# An antibody Fv against an acyl carrier protein

The binder covered a surface where helices and loops meet on an acyl carrier protein from the Burkholderia cepacia complex. All structures and binding effects described here were computed, and none was measured.

Target sequence: MQPVTDHEPADQTRTALEGQIITALAGILDCDAETLSPIGRFDELGLDSLTSFRFAARLEEQLGTAIDVEWLYDYPTPGDLAAFLCTQC

Starting antibody: VH: QVQLQQSGPELVRPGVSVKISCKGSGYTFTDYLMHWVKQSHAESLEWIGVISPDTSLRNYNQKFKDKATMTVDISSSTAYLELARLTSEDSAIYYCARQMDEGLGLAYWGQGTLVTVSS VL: DIVMTQTPKFLLVSAGDKVTITCKASQSISNYLTWYQQKPGQSPKLLIYYASNRYTGVPDRFTGSGYGTDFTFTISTVQAEDLAVYFCQQTYNFRRTFGGGTKVEIK

In silico complex, binder last:
Amino acid sequence: MQPVTDHEPADQTRTALEGQIITALAGILDCDAETLSPIGRFDELGLDSLTSFRFAARLEEQLGTAIDVEWLYDYPTPGDLAAFLCTQC
Amino acid sequence: QVQLQQSGPELVRPGVSVKISCKGSGYTFTDYLMHWVKQSHAESLEWIGVISPDTSLRNYNQKFKDKATMTVDISSSTAYLELARLTSEDSAIYYCARQMDEGLGLAYWGQGTLVTVSS
Amino acid sequence: DIVMTQTPKFLLVSAGDKVTITCKASQSISNYLTWYQQKPGQSPKLLIYYASNRYTGVPDRFTGSGYGTDFTFTISTVQAEDLAVYFCQQTYNFRRTFGGGTKVEIK
């Protein structure tokens, strides 16, 4: 019998955050989310200073937490950023 | 206009569970995060957690992980908070609150649901 | 958790007085601080977001300032209808913590 879970495991939460980051990124880049990877670097996808601020603002609204633009450089992939955000849950 | 209508007061005995509802209207339910907040007394607000109606992402305050379960029903634009195995320390007013546009503040609040656990 | 220390806990003032409330964060939260007002018997009401931005419809006597760890909320000329409990809240991470509240009474 499977227990009713009230909480997501850390890996499932990280994966869900990755998906939300990729969806927001796809919206900013105006592309299909399926073409994006959790290991793809934000700077190699063409985010510049302006689009990086727009991306961070979009994520703040979607996730309900601060997204410092500086984190896009410190955690430069959707996977890296999701892992960092997961530590702050 | 955005409105959050919560279910009515609950008076229960210890050990039971309650499920509080919060119906959103005047906006697209799946576009915004829903938060839950506990108020034990006039100077004590505690954030319980947040749920995304469109992705089912749930983030709980660690204090409430074993007490609270947040769910949504998209078809009825309703968020739910279930509180398990109630004790007198769970007696409080519980609020749902929607995040503002273009910010992180909680601009739209339900009227609150009073839960009283008699001992 | 990021601990928000709010002072004072209680103020008794006269109409027309200036009210100053302080919140200190246990770590830097940049400008991610929000202020709420809760009048008796009512739900909280958003006043200030991002430390200093007034929400729509909020009178200009309510102001906020600060960055990092030290934040200030001011009512420049308090009015009778400002009787309430005021709360700060950090929005820097998911576990949004509130200050302990400041009860403002008008004599």
């Amino acid at each position: 019998m499977q227990p009713v879970t009230d909480h997501e495991p850390a890996d499932q939460t990280r994966t869900a955050l990755e998906g939300q980051i990729i969806t927001a990124l796809a919206g900013i880049l105006d592309c299909d989310a399926e073409t994006l990877s959790p290991i793809g670097r934000f700077d190699e996808l063409g985010l510049d200073s302006l689009t990086s601020f727009r991306f961070a603002a979009r994520l703040e609204e979607q996730l309900g937490t601060a997204i410092d633009v500086e984190w896009l450089y410190d955690y430069p992939t959707p996977g890296d950023l999701a892992a960092f955000l997961c530590t702050q849950c | 206009q955005v409105q959050l209508q919560q279910s009515g007061p609950e008076l229960v005995r210890p050990g039971v569970s309650v499920k509080i509802s919060c119906k959103g209207s005047g906006y697209t339910f799946t576009d915004y995060l829903m938060h839950w907040v506990k108020q034990s007394h006039a100077e004590s607000l505690e954030w319980i957690g947040v749920i995304s109606p469109d992705t089912s992402l749930r983030n709980y305050n660690q204090k409430f992980k074993d007490k609270a379960t947040m769910t949504v029903d998209i078809s009825s634009s309703t968020a739910y908070l279930e509180l398990a195995r109630l004790t007198s320390e769970d007696s409080a007013i519980y609020y749902c609150a929607r995040q503002m546009d273009e910010g992180l503040g909680l601009a739209y609040w339900g009227q609150g649901t009073l839960v009283t656990v008699s001992s | 958790d990021i601990v928000m220390t709010q002072t004072p806990k209680f103020l008794l003032v006269s109409a027309g007085d200036k009210v100053t409330i302080t919140c200190k964060a246990s770590q830097s939260i940049s400008n991610y601080l929000t202020w709420y007002q809760q009048k008796p018997g009512q739900s909280p009401k958003l006043l200030i977001y991002y430390a200093s931005n007034r929400y729509t419809g909020v009178p200009d006597r309510f102001t906020g300032s600060g960055y990092g760890t030290d934040f200030t909320f001011t009512i420049s000329t308090v009015q009778a209808e400002d009787l309430a409990v005021y709360f700060c809240q950090q929005t820097y991470n998911f576990r949004r913590t509130f200050g302990g509240g400041t009860k403002v009474e008008i004599k």

Heavy- and light-chain residues carry the prefixes H: and L:, target residues have none, and numbering is sequential along each chain. Initially, the light chain lay along the Gly64–Ala66 loop and reached Glu60, Trp71 and the terminal Cys89, while CDR-H2 rested against Leu17 and Gln20. Each variant was built on, and compared with, the best design so far, called the working design.

## CDR-H2 and CDR-L3

The first variant was H:Arg58Phe/L:Phe94Tyr. H:Arg58 had grazed Glu8, while L:Phe94 lay against Leu63, Thr65 and Cys89, with a backbone hydrogen bond to Thr65. The pair was predicted to enhance affinity and became the working design. L:Tyr94 added a hydrogen bond to the Leu63 backbone, plausibly through its hydroxyl, whereas H:Phe58 only brushed Pro9 and Thr13. Main-chain bonds also formed from H:Gln62 to Cys89 and from L:Arg95 to Gln88.

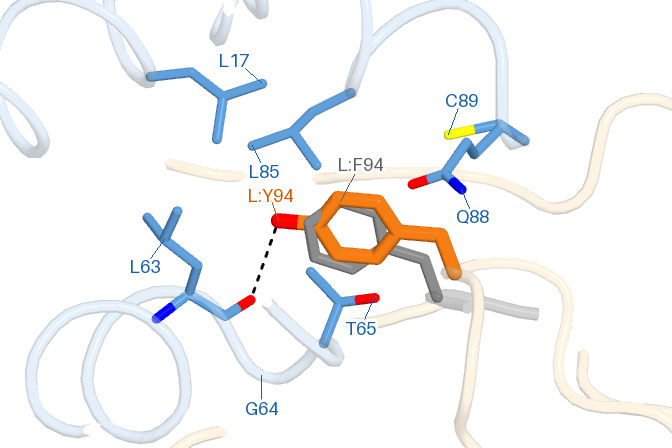
L:Phe94Tyr near Leu63, Thr65 and Cys89, with the old side chain gray, the new one orange and target residues blue. Dashes in these pictures mark polar contacts in a single prediction; the discussion ignores those that don't recur across predictions.

H:Ser52Asn replaced a serine with no lasting target contact. The modelled binder plausibly bound better, and the mutation was kept. H:Asn52 only skimmed the target's Gln62. L:Tyr94 gained a backbone bond to Gln88 while CDR-H2 lost some packing, so the benefit may have been indirect.

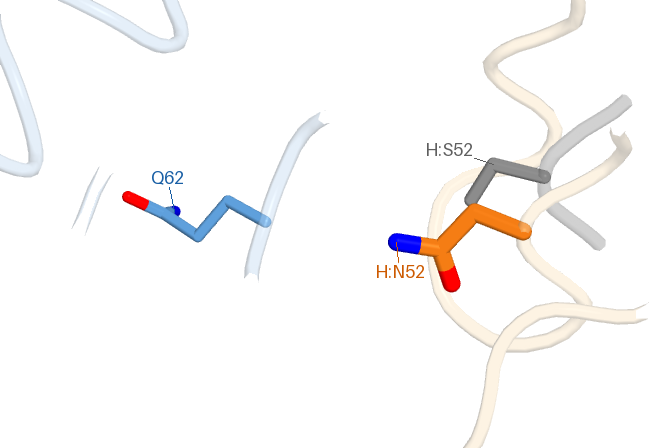
H:Ser52Asn beside the target's Gln62.

In H:Asn59Leu/L:Tyr92Arg, the asparagine had lightly touched Thr13 and Cys89, and the tyrosine had bonded to Asp68 and leaned on Trp71. The prediction was that this probably impaired binding severely. H:Leu59 remained peripheral, and L:Arg92 reached Trp71 but not Asp68, despite their opposite charges. The binder shifted and lost backbone bonds to Ala66 and Gln88, suggesting a disturbed CDR-L3 fit.

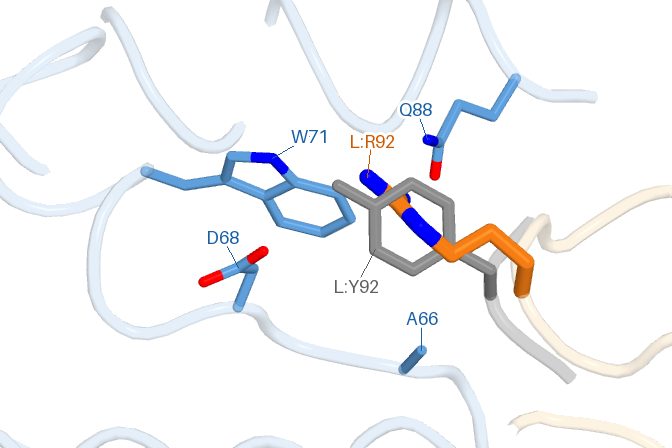
L:Tyr92Arg with Asp68 and Trp71.

L:Thr91Ser/L:Tyr94Leu changed a threonine paired main chain to main chain with Ala66, and the tyrosine nestled among Leu63, Thr65, Gln88 and Cys89. Interaction with the target was predicted to be disfavored. L:Ser91 kept the pairing, but L:Leu94 lay against Thr65 and Leu85 without bonding to Leu63. Leucine has no side-chain donor, which may explain part of the loss.

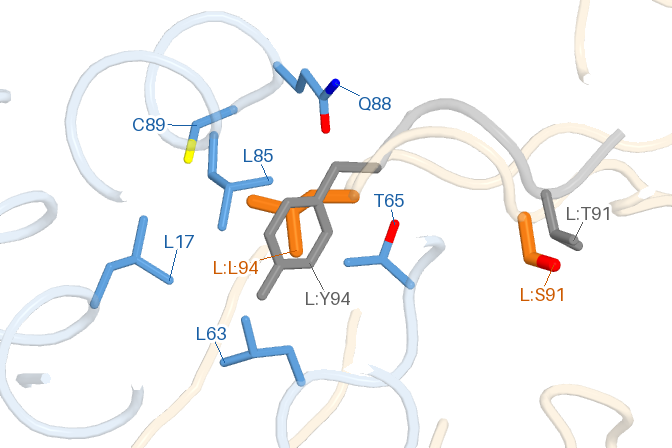
L:Thr91Ser/L:Tyr94Leu near Leu63, Thr65 and Leu85.

L:Asn93Ala/L:Tyr94Asn altered the same tyrosine and its neighbor, which rested on Gln88. The binder's computed hold was much weaker. No reliable placement emerged, so new contacts could not be read. Shrinking both side chains may have removed too much packing surface.

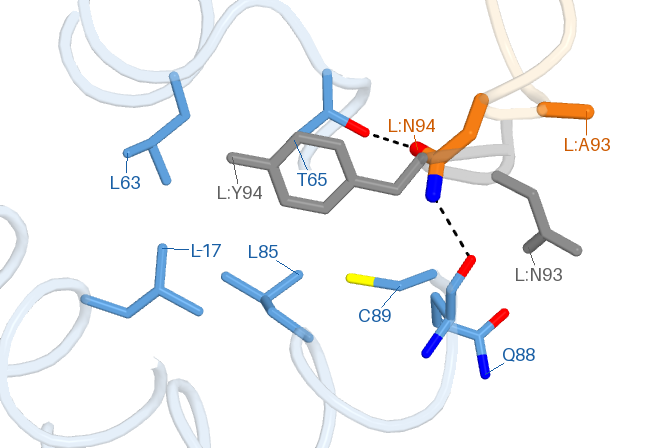
L:Asn93Ala/L:Tyr94Asn with Leu63, Thr65 and Gln88.

L:Tyr94Phe removed only the hydroxyl from the residue bonded to the Leu63 backbone. This destabilized the modelled complex. The ring still packed widely, now also against Leu17 and Leu85, but the bonds to Leu63 and Gln88 disappeared. This single mutation isolated the hydroxyl's value, and suggested that extra nonpolar contact did not make up for it.

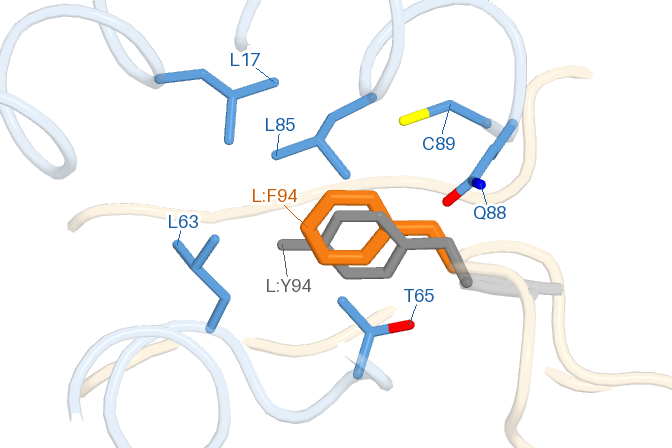
L:Tyr94Phe among Leu17, Leu63, Leu85 and Gln88.

## The helical face and the heavy-chain loops

H:Leu57Phe/H:Gln99Glu changed a leucine resting on Gln20 and a glutamine at the fringe of Glu60, Glu61 and Gly64. The variant was predicted to lower affinity sharply. The binder could not be placed with confidence, but a new negative charge near the target's glutamates could have been repelled.

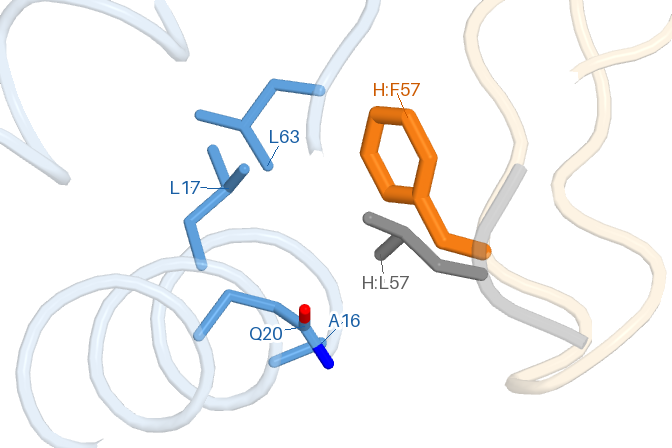
H:Leu57Phe laid onto the earlier design's pose, with Ala16, Leu17, Gln20 and Leu63.

H:Leu57Phe/H:Glu102Lys paired the same change opposite Gln20 with one at a glutamate that had no persistent contact. In the model, the binder plausibly bound better, and this became the working design. H:Phe57 spread across Ala16, Leu17, Gln20 and Leu63, a largely nonpolar patch suited to a ring, and L:Tyr94 traded Cys89 for Leu17. H:Lys102 just reached Glu61, perhaps adding attraction. Neither mutation was tested alone, but the contrast pointed to H:Gln99Glu as the previous variant's liability.

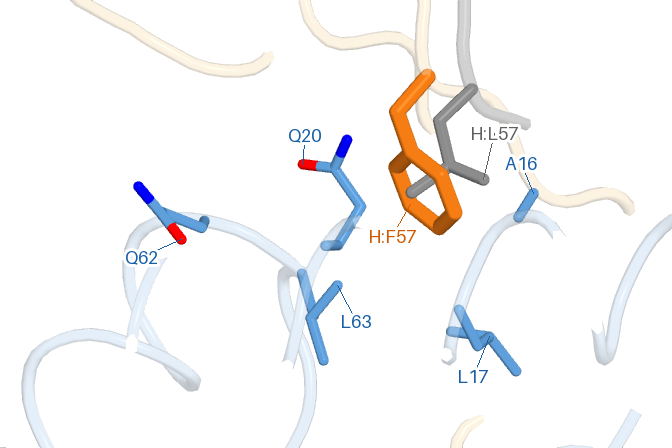
H:Leu57Phe with Ala16, Leu17, Gln20 and Leu63.

H:Leu104Met/L:Tyr94Ile replaced the leucine covering Glu60 and Gly64–Ala66, along with the tyrosine bonded to Leu63. By prediction, it probably impaired binding greatly. No dependable pose was found. Isoleucine lacks both ring and hydroxyl, which fit earlier losses at L:94, though the methionine's share remained unknown.

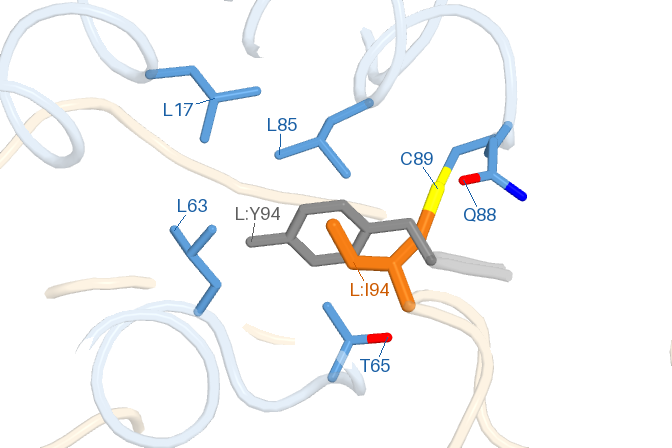
L:Tyr94Ile with Leu17, Leu63, Thr65 and Gln88.

H:Phe57Asp/L:Arg95Ser exchanged the ring on the helical patch and the arginine whose main chain paired with Gln88. The modelled interaction was disfavored. H:Asp57 retained only Gln20, L:Ser95 lost steady contact, and the H:Gln62 bond to Cys89 went too. A short, charged side chain was probably a poor cover for nonpolar surface.

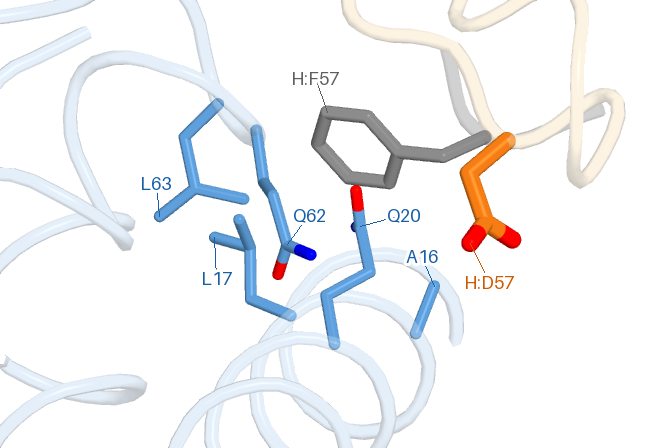
H:Phe57Asp with Ala16, Leu17, Gln20 and Leu63.

## The Glu60–Trp71 stretch and the target's C-terminus

L:Tyr32Phe/L:Tyr92Ala changed the tyrosine bonded to Glu60 and the one that bonded to Asp68 and touched Trp71. The predicted hold was far weaker. L:Phe32 lay against Ala66 and Asp68, L:Ala92 made only glancing contacts, and H:Asp101 came close to the like-charged Glu61. Losing both hydroxyl bonds to target carboxylates was a likely cause.

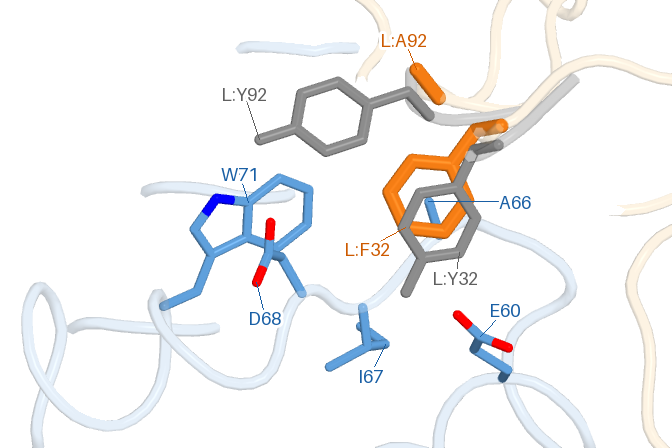
L:Tyr32Phe/L:Tyr92Ala with Glu60, Ala66, Asp68 and Trp71.

In H:Asn59Glu/L:Asn93His, the first asparagine had skirted Thr13 and Cys89, and the second had rested on Gln88. The computed complex was strongly destabilized. Yet H:Glu59 met Cys89 and L:His93 bonded to the Gln88 backbone, while L:Tyr94 moved from Leu17 to Cys89. These contacts did not explain the loss, although an acid near the target's terminal carboxylate might be unfavorable.

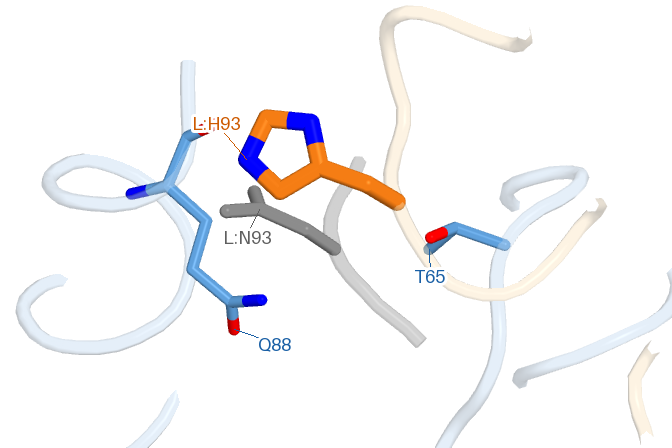
L:Asn93His with Thr65 and Gln88.

H:Leu104Tyr/L:Arg96Asn altered the leucine spanning Glu60 and Gly64–Ala66 and the arginine bonded to the Gly64 backbone. It was predicted to lower affinity greatly. H:Tyr104 touched only Gly64 and Thr65, L:Asn96 made no stable contact, and L:Tyr92 lost its bond to Asp68. Asparagine was probably too short to reach the loop, and the ring may have fitted poorly.

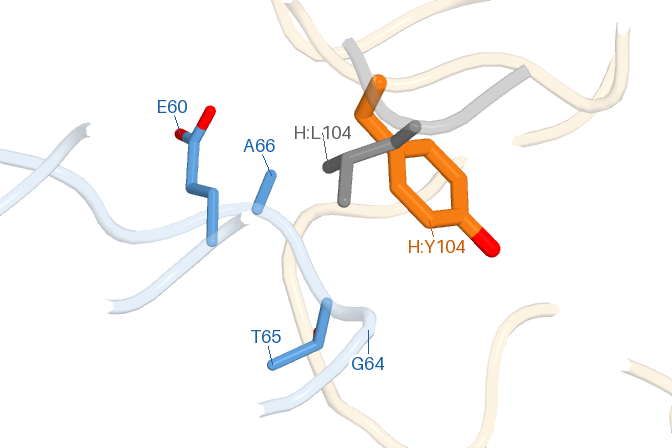
H:Leu104Tyr with Glu60, Gly64, Thr65 and Ala66.

H:Leu33Pro/L:Tyr94Phe changed a leucine lying against the target's Gln62 and the tyrosine bonded to Leu63. The modelled binder plausibly bound much worse. H:Pro33 only grazed Glu61 and Gln62, and L:Phe94 kept its packing without the Leu63 bond. Main-chain pairings from H:Gln62 to Cys89 and L:Arg95 to Gln88 also vanished. Removing the hydroxyl had been costly before, and proline may have added backbone strain.

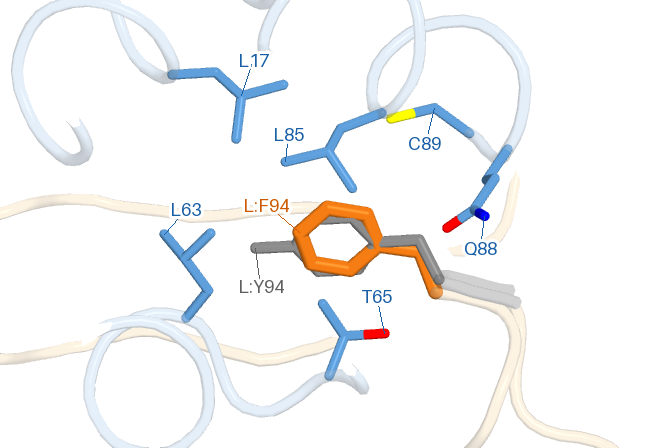
L:Tyr94Phe with Leu17, Leu63, Thr65 and Gln88.

L:Tyr50Phe/L:Arg95Thr replaced another tyrosine bonded to Glu60 and the arginine paired with Gln88. The calculation indicated that this probably impaired binding severely. Neither new residue held a contact, and H:Gln62 lost its bond to Cys89. As with serine at L:95, the grip on the C-terminus loosened, hinting that arginine helped position the main chain.

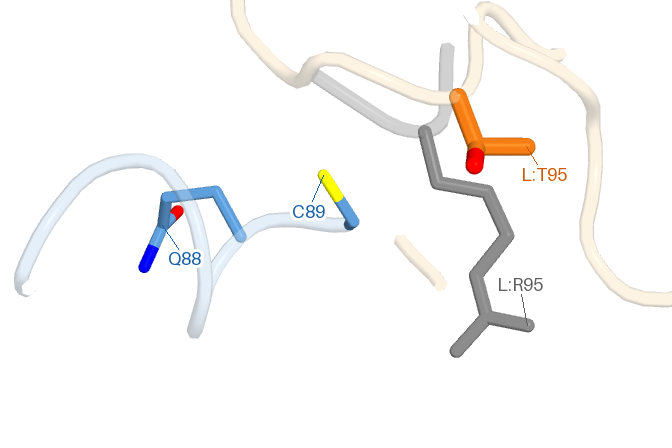
L:Arg95Thr with Gln88 and Cys89.

H:Leu33Val/L:Tyr50Ser shortened the residues touching the target's Gln62 and Glu60, respectively. The predicted interaction was essentially unaffected, and the working design stayed. H:Val33 made light contacts and L:Ser50 none that lasted, while new bonds from H:Asn52 to the Gln62 backbone and H:Thr55 to Gln20 may have compensated. The L:Tyr50 bond thus seemed dispensable, casting more suspicion on L:Arg95Thr in the previous variant.

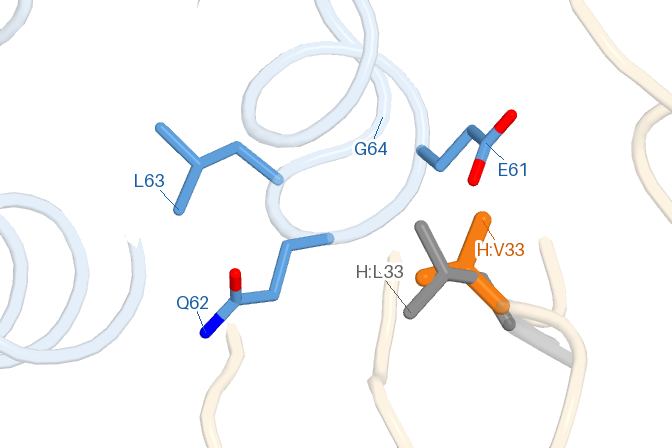
H:Leu33Val with Glu61, Gln62 and Gly64.

## The helical patch and the Ala66 backbone

H:Phe57Ser/L:Thr91Phe changed the ring covering Ala16, Leu17, Gln20 and Leu63 and the threonine paired with Ala66. The computed hold was much weaker, and the model settled on no trustworthy arrangement. Serine may have uncovered the patch, and phenylalanine may have crowded the loop, but the effects could not be separated.

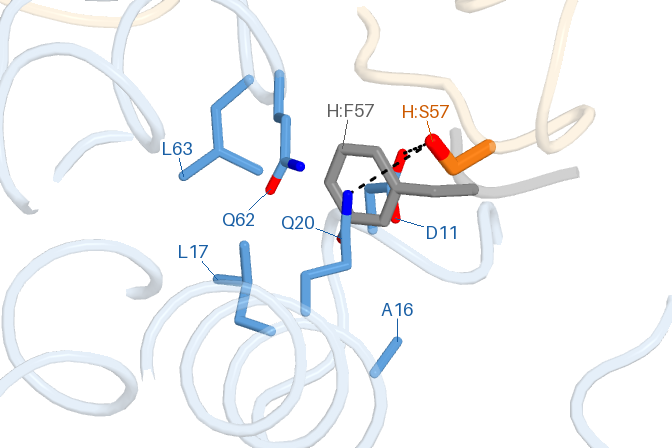
H:Phe57Ser with Ala16, Leu17, Gln20 and Leu63.

## What the target wants from a binder

The best design carried H:Ser52Asn/H:Leu57Phe/H:Arg58Phe/H:Glu102Lys/L:Phe94Tyr. It was predicted to bind far better than the starting antibody, with moderate confidence in the modelled interface.

Final antibody: VH: QVQLQQSGPELVRPGVSVKISCKGSGYTFTDYLMHWVKQSHAESLEWIGVINPDTSFFNYNQKFKDKATMTVDISSSTAYLELARLTSEDSAIYYCARQMDKGLGLAYWGQGTLVTVSS VL: DIVMTQTPKFLLVSAGDKVTITCKASQSISNYLTWYQQKPGQSPKLLIYYASNRYTGVPDRFTGSGYGTDFTFTISTVQAEDLAVYFCQQTYNYRRTFGGGTKVEIK

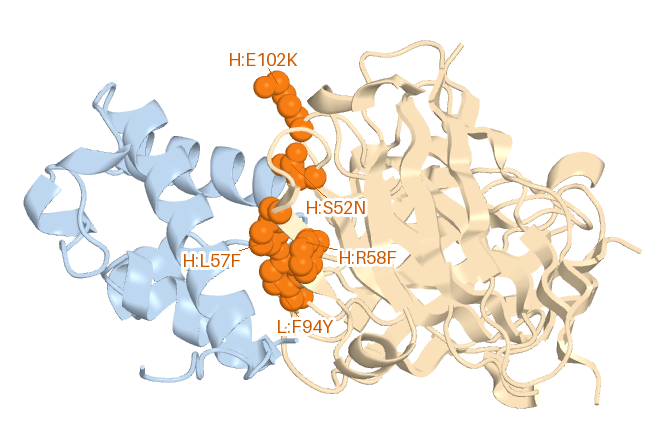
The whole final complex, with the target pale blue, the binder pale orange and side chains that differ from the start as orange spheres.

The predictions most clearly favored tyrosine at L:94, combining a ring against Leu17, Leu63 and Thr65 with a hydrogen bond to the Leu63 backbone. Asparagine at H:52 also helped on its own, for less evident reasons.

The remaining preferences came from paired mutations and were less certain. The helical patch suited phenylalanine at H:57. Glu60 and Asp68 suited tyrosine donors at L:32 and L:92, while the Gly64–Ala66 loop suited leucine at H:104, a long donor at L:96 and a small residue at L:91. Arginine at L:95 accompanied main-chain bonding to the C-terminus. H:33 and L:50 tolerated valine and serine together.

The predictions argued against adding acids near Glu60, Glu61 or the C-terminus, putting small polar residues at H:57, and giving up either the ring or the hydroxyl at L:94.